Engineer: A tryptophan on a helix marks this site on our target, a heme-binding protein from Pseudomonadota.

The target sequence is: MKPEIAQQMAEAAMIHCREAGYQVGVTVVDRFGIPQVFLRDRYAGVHVYETSRRKAWTAVSFRTGTSDLDLATQPGNSSFGIRHLSEALPLGGGLVIDGGGSMVGGIGVSGAPGPDLDDECAQAGIDAVEDQIAF

The starting nanobody is: QVQLQESGGGLVQAGGSLRLSCAASGTTDNIVLMGWYRQAPGKEREFVAAILSTGTIDYADSVKGRFTISRDNAKNTVYLQMNSLKPEDTAVYYCAVIRLDEELKKLFEYWGQGTQVTVSS

Here is the predicted structure of the unmutated complex.
């Protein structure tokens, strides 16, 4: 994904969380899980780089949002083994970024009070640049 | 459906080597992970090594530098080269495959029957 678009996406996600009252970190990765952009809001916690990066990495590695992976990786479910990987973080806030029908990368958000709120900020980031990804 | 066929286990003295193989057949499109787990008597199953469709390789700390995972994409076969084996490596080794089913939008996990590795002192 173009770095300028990745930066706009990350900024939009961060601002969405800020306007909702939360200070977060946002990482955008390419289709291989390599970071392109990280933004940390002024008062976001110290852990948000590692957690947002790992959420984004996890989403692209399994081509699945991390909220769905959280459910799928519980003991007795179909993807239990994923939780044992050192880089995996199957916790909501990680989303796949699609461009023109294929995965182009992933976004991870960390620092909101719950993983559903992290997901909302990540989705807002994608929505803000959706037309630019499709071209 | 994915079918897994494991081979290469056995008895070996400490310091020795073994090479495990696992061939995947059936519906092998969209495999996102191939890997190895192990279970010693009275212990929980633990992660050993994995190779992801992105090319990422991950190892448990206890095997780093001694074990090497590799994949033959043409054969859908994953290998585990185990060097400098120790008695604590004694376990049943399971091949695992995780596949994304595009129709159901779900990940499915498949396991081999396991192969015994015994390392004598």
């Amino acid at each position: 994904m173009k770095p300028e678009i990745a930066q706009q996406m990350a900024e939009a996600a961060m601002i969405h969380c800020r306007e909702a009252g939360y200070q977060v970190g946002v990482t955008v990765v390419d289709r291989f899980g390599i970071p392109q952009v990280f933004l940390r809001d002024r008062y976001a916690g110290v852990h948000v780089y590692e957690t947002s990066r790992r959420k984004a990495w996890t989403a692209v590695s399994f081509r699945t949002g991390t909220s769905d992976l959280d459910l799928a990786t519980q003991p007795g479910n179909s993807s239990f083994g994923i939780r044992h990987l050192s880089e995996a973080l199957p916790l909501g806030g990680g989303l796949v970024i699609d461009g023109g029908g294929s995965m182009v990368g992933g976004i991870g958000v960390s620092g909101a009070p719950g993983p559903d709120l992290d997901d909302e900020c990540a989705q807002a980031g994608i929505d803000a640049v959706e037309d630019q990804i499709a071209f | 459906q994915v079918q897994l066929q494991e081979s290469g286990g056995g008895l070996v003295q400490a310091g020795g080597s073994l090479r495990l193989s696992c061939a995947a057949s059936g519906t092998t499109d969209n495999i996102v992970l191939m890997g190895w787990y192990r279970q010693a008597p009275g212990k929980e199953r633990e992660f050993v090594a994995a190779i992801l469709s992105t090319g990422t390789i991950d190892y448990a700390d206890s095997v780093k530098g001694r074990f090497t995972i590799s994949r033959d994409n043409a054969k859908n076969t994953v290998y585990l080269q185990m060097n400098s084996l120790k008695p604590e490596d004694t376990a049943v080794y399971y091949c695992a495959v995780i596949r994304l089913d595009e129709e159901l939008k779900k990940l499915f996990e498949y396991w081999g029957q396991g192969t015994q590795v015994t390392v004598s002192s």

Analyst: All structures and outcomes here are computed, and none has been checked by experiment. Numbering runs sequentially along each chain rather than following an antibody scheme.

Engineer: Does p.Val32Leu, in the nanobody's CDR1, make it a better binder?

Analyst: Yes, a far better one by prediction, and it becomes the current lead. Valine only grazes target Ser61, Phe62 and Arg63, whereas leucine settles against the latter two. Its extra carbon probably fills a gap.

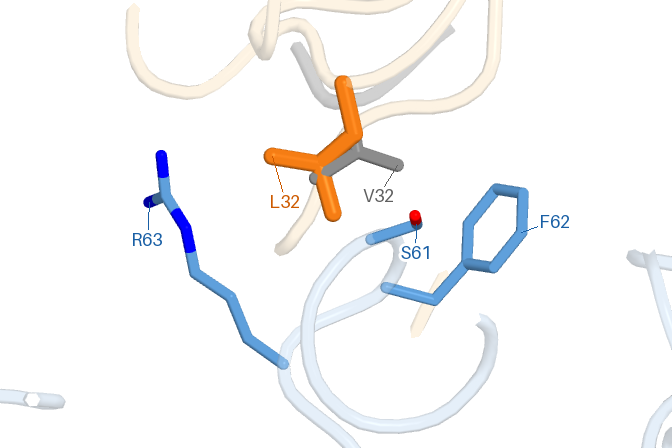
Binder p.Val32Leu is shown with the old side chain gray, the new one orange, and target Ser61, Phe62 and Arg63 blue. Each close-up shows one of several predicted models, with close polar atoms joined by dashes; only those that persist from model to model count as bonds in the text.

Engineer: Is the interaction likely to be reinforced by p.Thr56Glu in CDR2?

Analyst: No, it is predicted to be undermined, so the lead stands. Glutamate keeps threonine's contact with target Trp57 and adds a hydrogen bond to it. That bond may not repay the cost of partly shielding a charge from water.

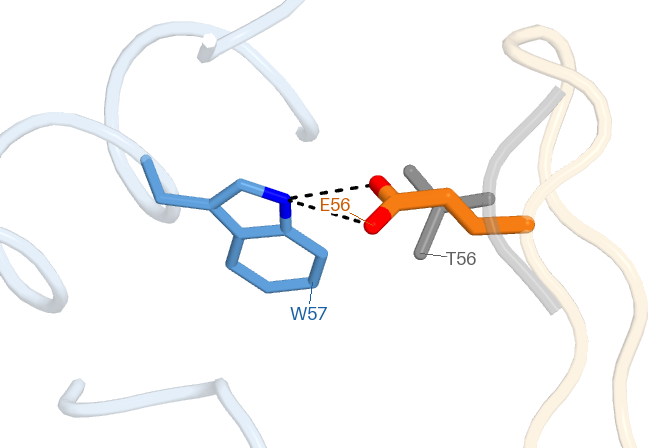
Binder p.Thr56Glu appears beside target Trp57.

Engineer: Compared with the current lead, does p.Leu33Ile in CDR1 with p.Thr56Met improve binding?

Analyst: No, predicted binding declines sharply, and both are dropped. In the lead, Leu33 rests against target Phe62 and Leu85, and Thr56 against target Trp57. The variant has no dependable placement, and neither substitution can be blamed alone.

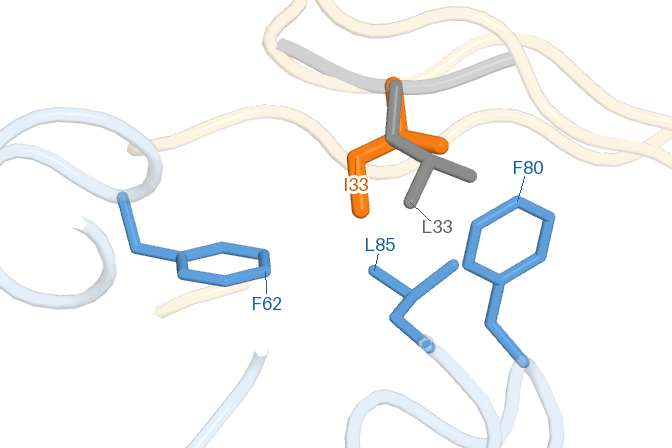
Binder p.Leu33Ile appears with target Phe62, Phe80 and Leu85.

Engineer: Would p.Leu33Lys, with p.Ile98Phe in CDR3, hurt the grip?

Analyst: Yes, modelled binding weakens greatly, so neither stays. The binder's Leu33 and Ile98 meet a hydrophobic patch of target Phe62, Leu85 and Ile82. A charge or a bulky ring could disrupt that fit, but the new contacts are too uncertain to say.

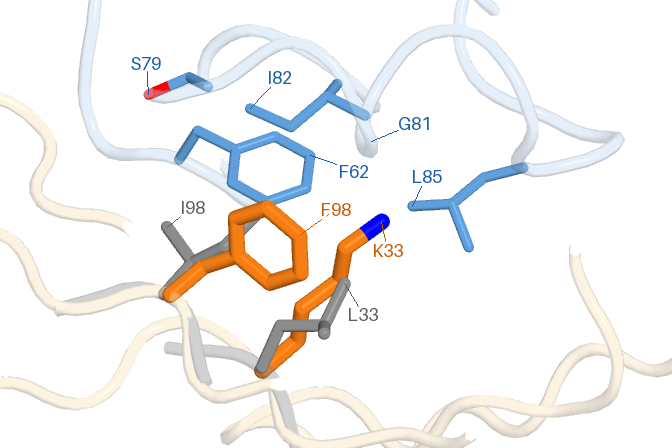
Binder p.Leu33Lys and p.Ile98Phe are overlaid on the earlier pose, near target Phe62, Ile82 and Leu85.

Engineer: Does p.Leu33Ile, with p.Glu109Tyr in CDR3, make a better binder?

Analyst: No, a far worse one is predicted, and the lead stays. Its Glu109 touches target Ser78 and Ser79 and hydrogen-bonds to the target's Gly81 backbone, while the variant cannot be placed reliably. Isoleucine's earlier branching may fit poorly against target Phe62 and Leu85, but no round isolates it.

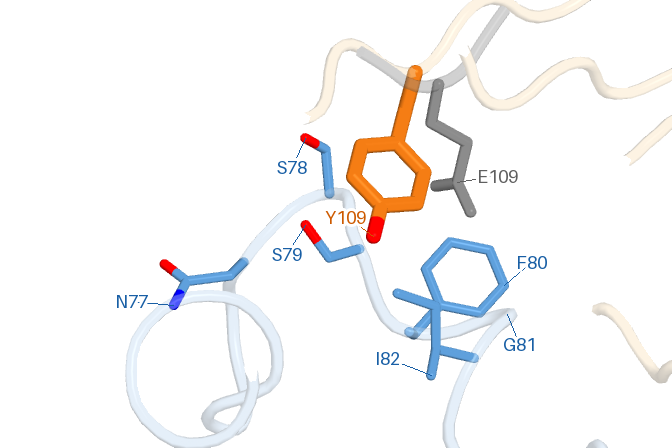
Binder p.Glu109Tyr appears with target Ser78, Ser79 and Gly81.

Engineer: Is p.Glu109Gln alone likely to reinforce the interaction?

Analyst: No, the prediction leaves it about as it is, and the lead keeps glutamate. Glutamine only skims the target loop from Ser78 to Gly81, losing the backbone hydrogen bond. Neither that bond nor the charge seems essential here.

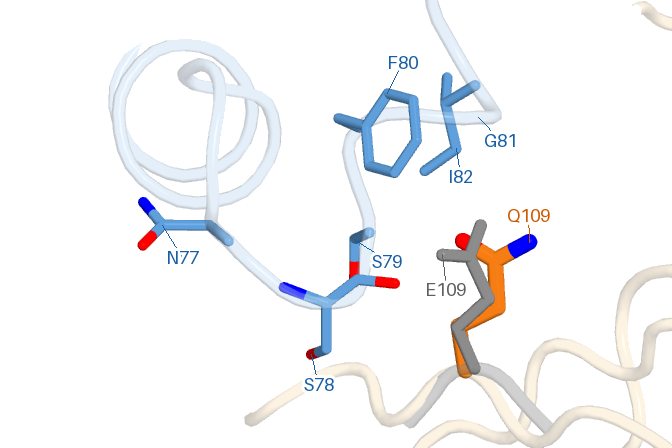
Binder p.Glu109Gln appears along target Asn77 to Ile82.

Engineer: Against the current lead, does p.Leu107Gln in CDR3 improve binding?

Analyst: No, computed binding declines, so leucine stays. The binder's backbone still hydrogen-bonds to target Ser78, and bonds appear to target Ser79, Thr64 and the Phe62 backbone, but binder Asn30 loses its bond to target Arg63. The new polar contacts may not compensate for that loss and for leucine's hydrophobic bulk.

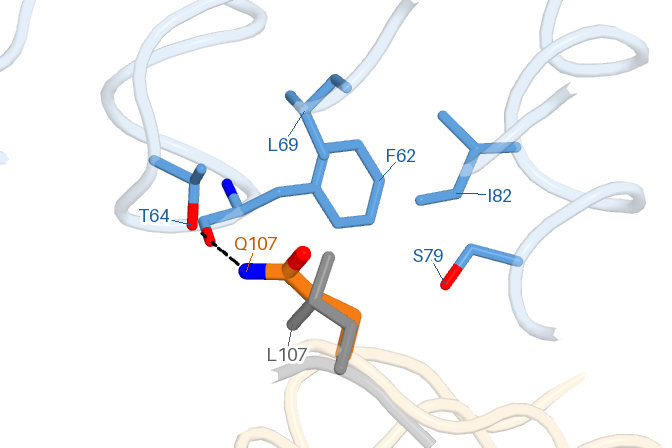
Binder p.Leu107Gln appears among target Phe62, Thr64 and Ser79.

Engineer: Would p.Asp58His in CDR2 hurt the binder's hold?

Analyst: Yes, it is expected to weaken binding severely and is discarded. Aspartate lies against target Leu85 and hydrogen-bonds to both the backbone and side chain of target Ser86. Histidine yields no trustworthy arrangement, perhaps because its ring cannot mimic a compact carboxylate.

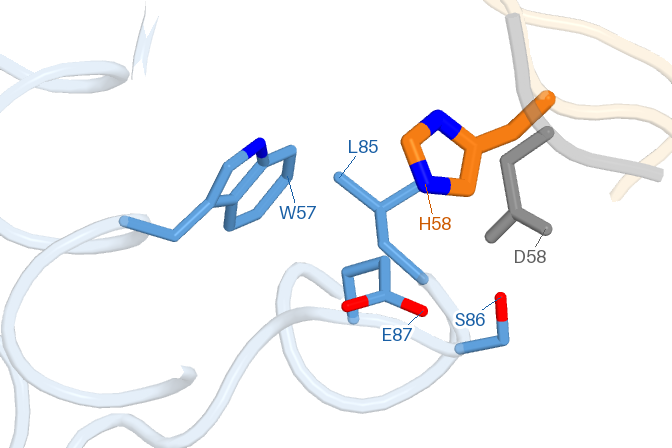
Binder p.Asp58His appears with target Leu85, Ser86 and Glu87.

Engineer: Does p.Asn30Ile in CDR1 make this a better binder?

Analyst: No, a worse one in the prediction, so asparagine remains. Isoleucine touches target Arg63, but its side chain cannot keep the hydrogen bond. Elsewhere, binder Ile98 gains target Phe80, binder Tyr37 leaves target His84, and binder Glu109 loses its bond to target Gly81, so the cost may be spread out.

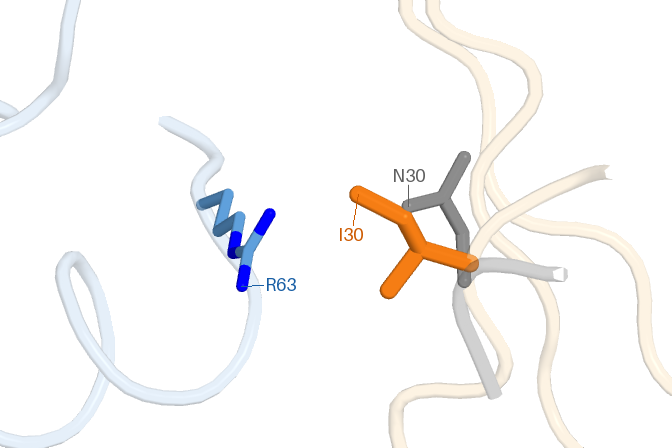
Binder p.Asn30Ile appears beside target Arg63.

Engineer: Are p.Leu32Phe and p.Leu107Ala together likely to reinforce the interaction?

Analyst: No, they are predicted to undermine it badly, and neither is kept. The complex is too uncertain to read. Phenylalanine might crowd target Phe62 and Arg63, or alanine might loosen the loop that bonds to target Ser78. This round cannot separate them.

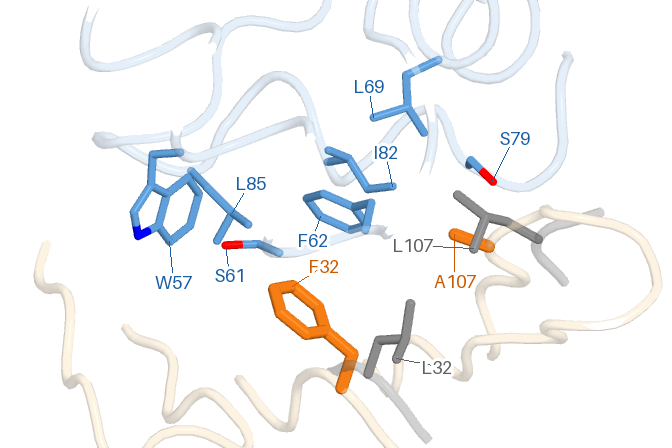
Binder p.Leu32Phe and p.Leu107Ala appear with target Phe62, Leu69 and Ile82.

Engineer: Relative to the current lead, is binding improved with p.Leu32Asn?

Analyst: No, modelled binding falls steeply, and leucine stays. No credible pose emerges. Asparagine is close to leucine in size but polar, which suggests the contact with target Phe62 and Arg63 needs a nonpolar surface.

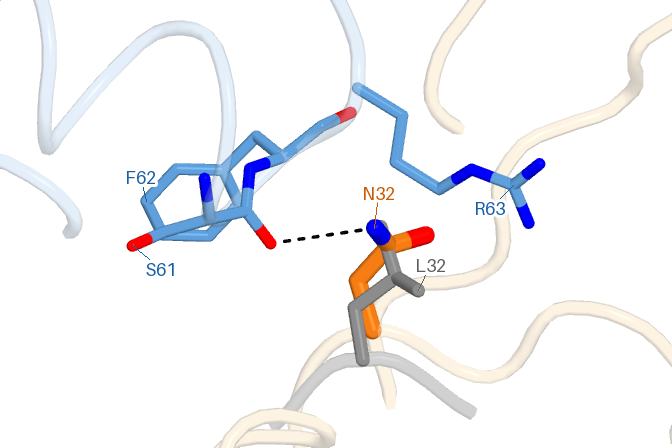
Binder p.Leu32Asn appears with target Ser61, Phe62 and Arg63.

Engineer: Would p.Leu107Gly hurt the grip?

Analyst: Yes, predicted binding is much weaker, so the lead is unchanged. Leucine bonds to target Ser78 through its backbone, which glycine also has, so that contact doesn't explain why the binder's position becomes unclear. Glycine may leave a cavity or make CDR3 too flexible.

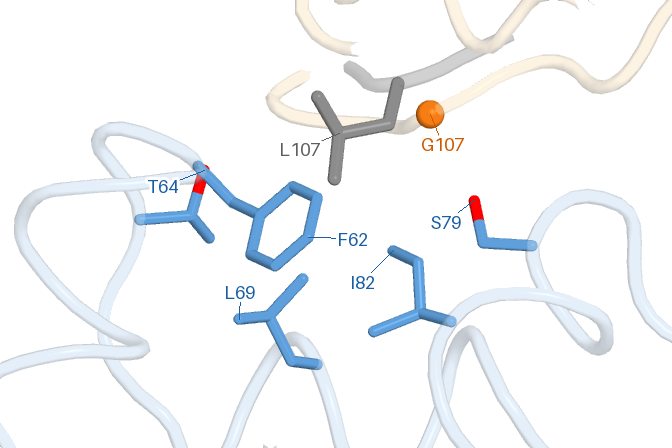
Binder p.Leu107Gly appears among target Phe62, Leu69 and Ile82.

Engineer: Do p.Leu100Glu and p.Glu109Pro, both in CDR3, make a better binder?

Analyst: No, the computed result is worse, and both are set aside. Binder Glu100 keeps leucine's contact with target Arg63 and adds a salt bridge. Proline retains target Ser78 but gives up Ser79 and the Gly81 bond, while binder Tyr37 loses target His84. Either substitution could be responsible.

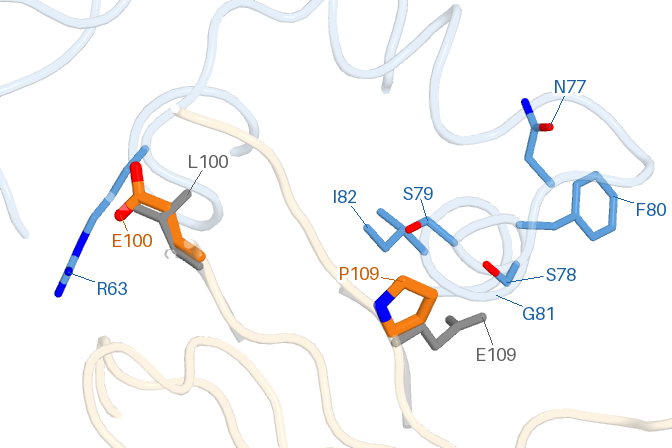
Binder p.Leu100Glu and p.Glu109Pro appear with target Arg63, Ser78 and Gly81.

Engineer: Is the interaction likely to be reinforced by p.Ser53Trp and p.Thr54Met in CDR2?

Analyst: Yes, reinforcement is predicted, and both enter the current lead. Serine hardly reaches target Arg63, whereas tryptophan lies against target Phe32, Val60 and Met103 and hydrogen-bonds to the target's Ser61 backbone. Binder position 54 trades target Phe32 for Ser61. The added hydrophobic contact plausibly outweighs binder Asn30 losing its bond to target Arg63 and binder Thr56 leaving target Trp57, though the credit belongs to the pair.

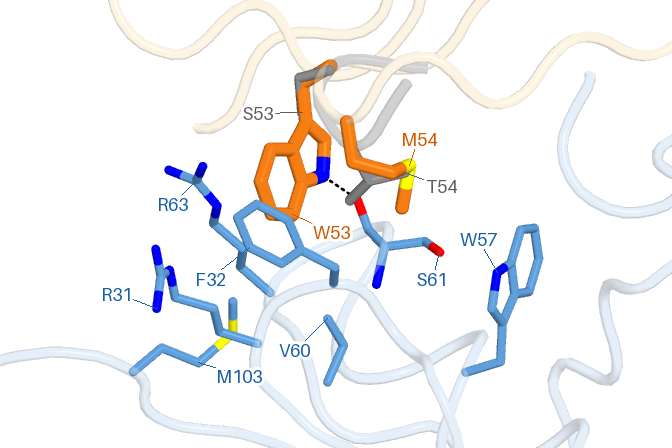
Binder p.Ser53Trp and p.Thr54Met appear with target Phe32, Val60, Ser61 and Met103.

Engineer: Compared with that lead, does the CDR2 pair p.Leu52Pro and p.Asp58Phe improve binding?

Analyst: No, expected binding drops a long way, and neither carries forward. The lead's Leu52 meets target Trp57, and its Asp58 engages target Leu85 and Ser86. The variant's contacts are unresolved, but proline could distort the loop, and phenylalanine cannot supply aspartate's hydrogen bonding.

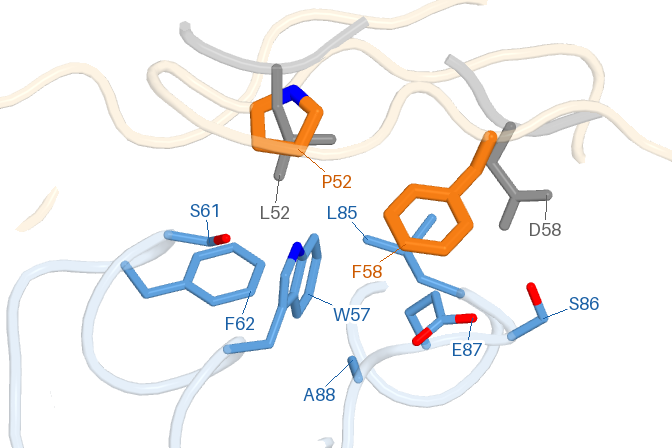
Binder p.Leu52Pro and p.Asp58Phe appear with target Trp57, Leu85 and Ser86.

Engineer: Would p.Asp58Arg hurt the binder's hold?

Analyst: Yes, it greatly weakens predicted binding, so aspartate stays. Arginine exchanges target Leu85 and Ser86 for a salt bridge with target Glu87. Binder Trp53 and Leu107 gain hydrogen bonds to target Val60 and Ser78 respectively, but Trp53 loses target Phe32, and binder Leu100 loses target Arg63. As with histidine, a short acceptor facing target Ser86 seems hard to replace.

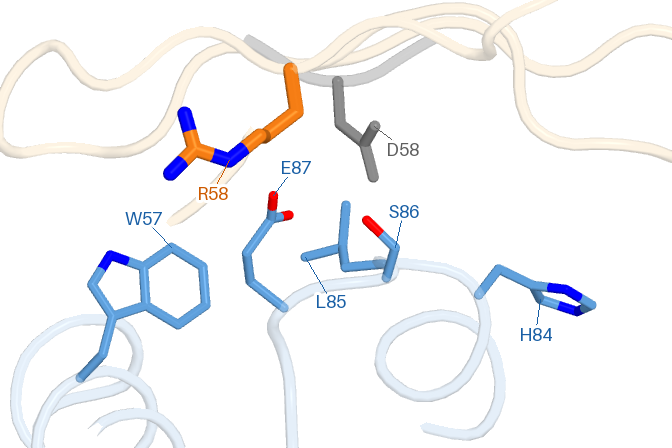
Binder p.Asp58Arg appears with target Leu85, Ser86 and Glu87.

Engineer: Do p.Leu100Tyr and p.Glu109Gln make a better binder?

Analyst: Yes, by prediction they do, and both join the current lead. Tyrosine, like leucine, leans on target Arg63. Where glutamate touches target Phe80, glutamine bonds to its backbone and meets target Ser79. Binder Asn30 also regains its bond to target Arg63. Aromatic rings pair well with arginine, and glutamine alone makes little difference earlier, but that is in another lead, so tyrosine's share remains uncertain.

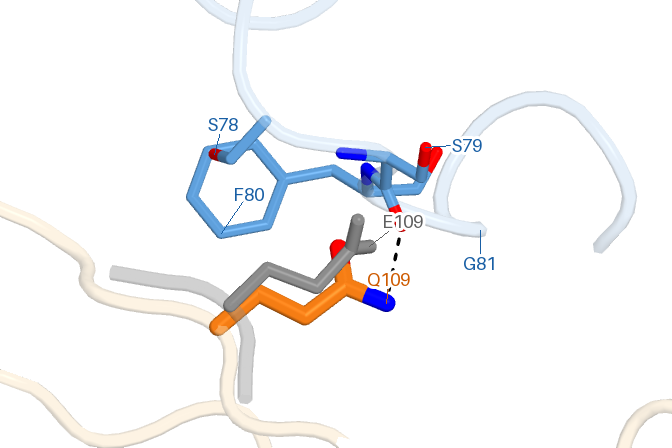
Binder p.Glu109Gln appears with target Ser79 and Phe80.

Engineer: Is p.Leu52Phe likely to reinforce the interaction?

Analyst: No, it is predicted to undermine it heavily, and leucine stays. Leucine touches target Trp57, while phenylalanine also reaches target Ser61, Phe62 and Leu85. Those contacts don't explain the decline, though crowding is possible.

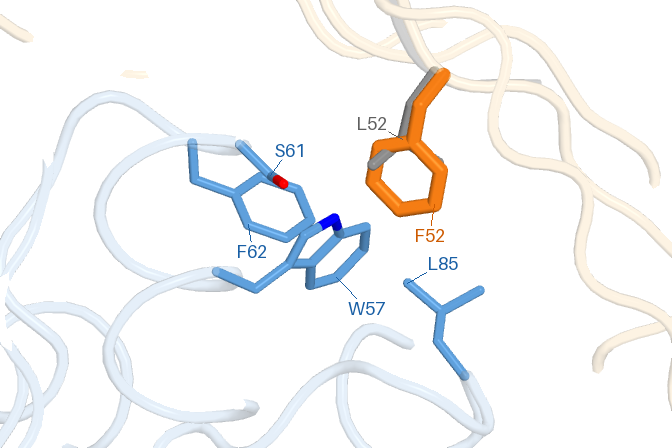
Binder p.Leu52Phe appears among target Trp57, Ser61, Phe62 and Leu85.

Engineer: Which design comes out best overall?

Analyst: The one carrying p.Val32Leu, p.Ser53Trp, p.Thr54Met, p.Leu100Tyr and p.Glu109Gln. It is predicted to bind far better than the start, with a confidently modelled interface.

Its sequence is: QVQLQESGGGLVQAGGSLRLSCAASGTTDNILLMGWYRQAPGKEREFVAAILWMGTIDYADSVKGRFTISRDNAKNTVYLQMNSLKPEDTAVYYCAVIRYDEELKKLFQYWGQGTQVTVSS

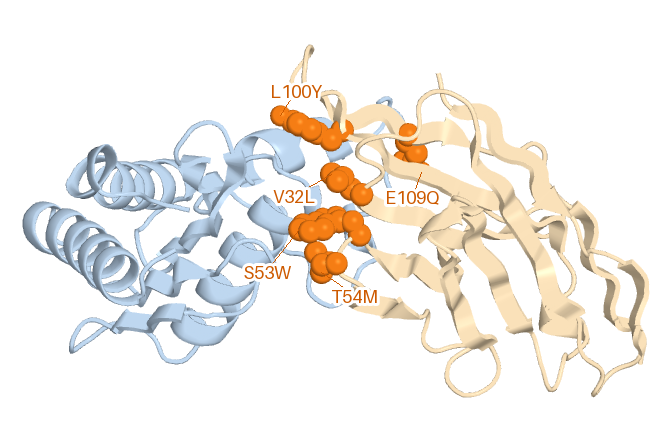
The whole final complex shows the target in pale blue, the binder in pale orange, and side chains that differ from the start as orange spheres.

Engineer: What does this target want from a binder?

Analyst: The predictions favor a closely fitted hydrophobic center: binder Leu32 and Leu33 against target Phe62, binder Leu52 against target Trp57, and binder Ile98 against target Ile82. Framework Tyr37 and Phe47, never varied, meet the target around His84. Larger side chains are favored as the binder's Trp53 and Met54 pair, covering target Phe32, Val60, Ser61 and Met103.

Around that center, they favor the binder's short polar Asp58 and Asn30 for hydrogen bonds to target Ser86 and Arg63, its aromatic Tyr100 together with neutral Gln109, and leucine at 107. They disfavor a polar residue at binder position 32, a phenyl ring at 52, glutamate at 56, larger replacements at 58, and glycine or glutamine at 107. Changes at 33 also fare poorly, though only seen in pairs. An extra hydrogen bond or salt bridge is no assurance of better predicted binding when it displaces a side chain that already fits.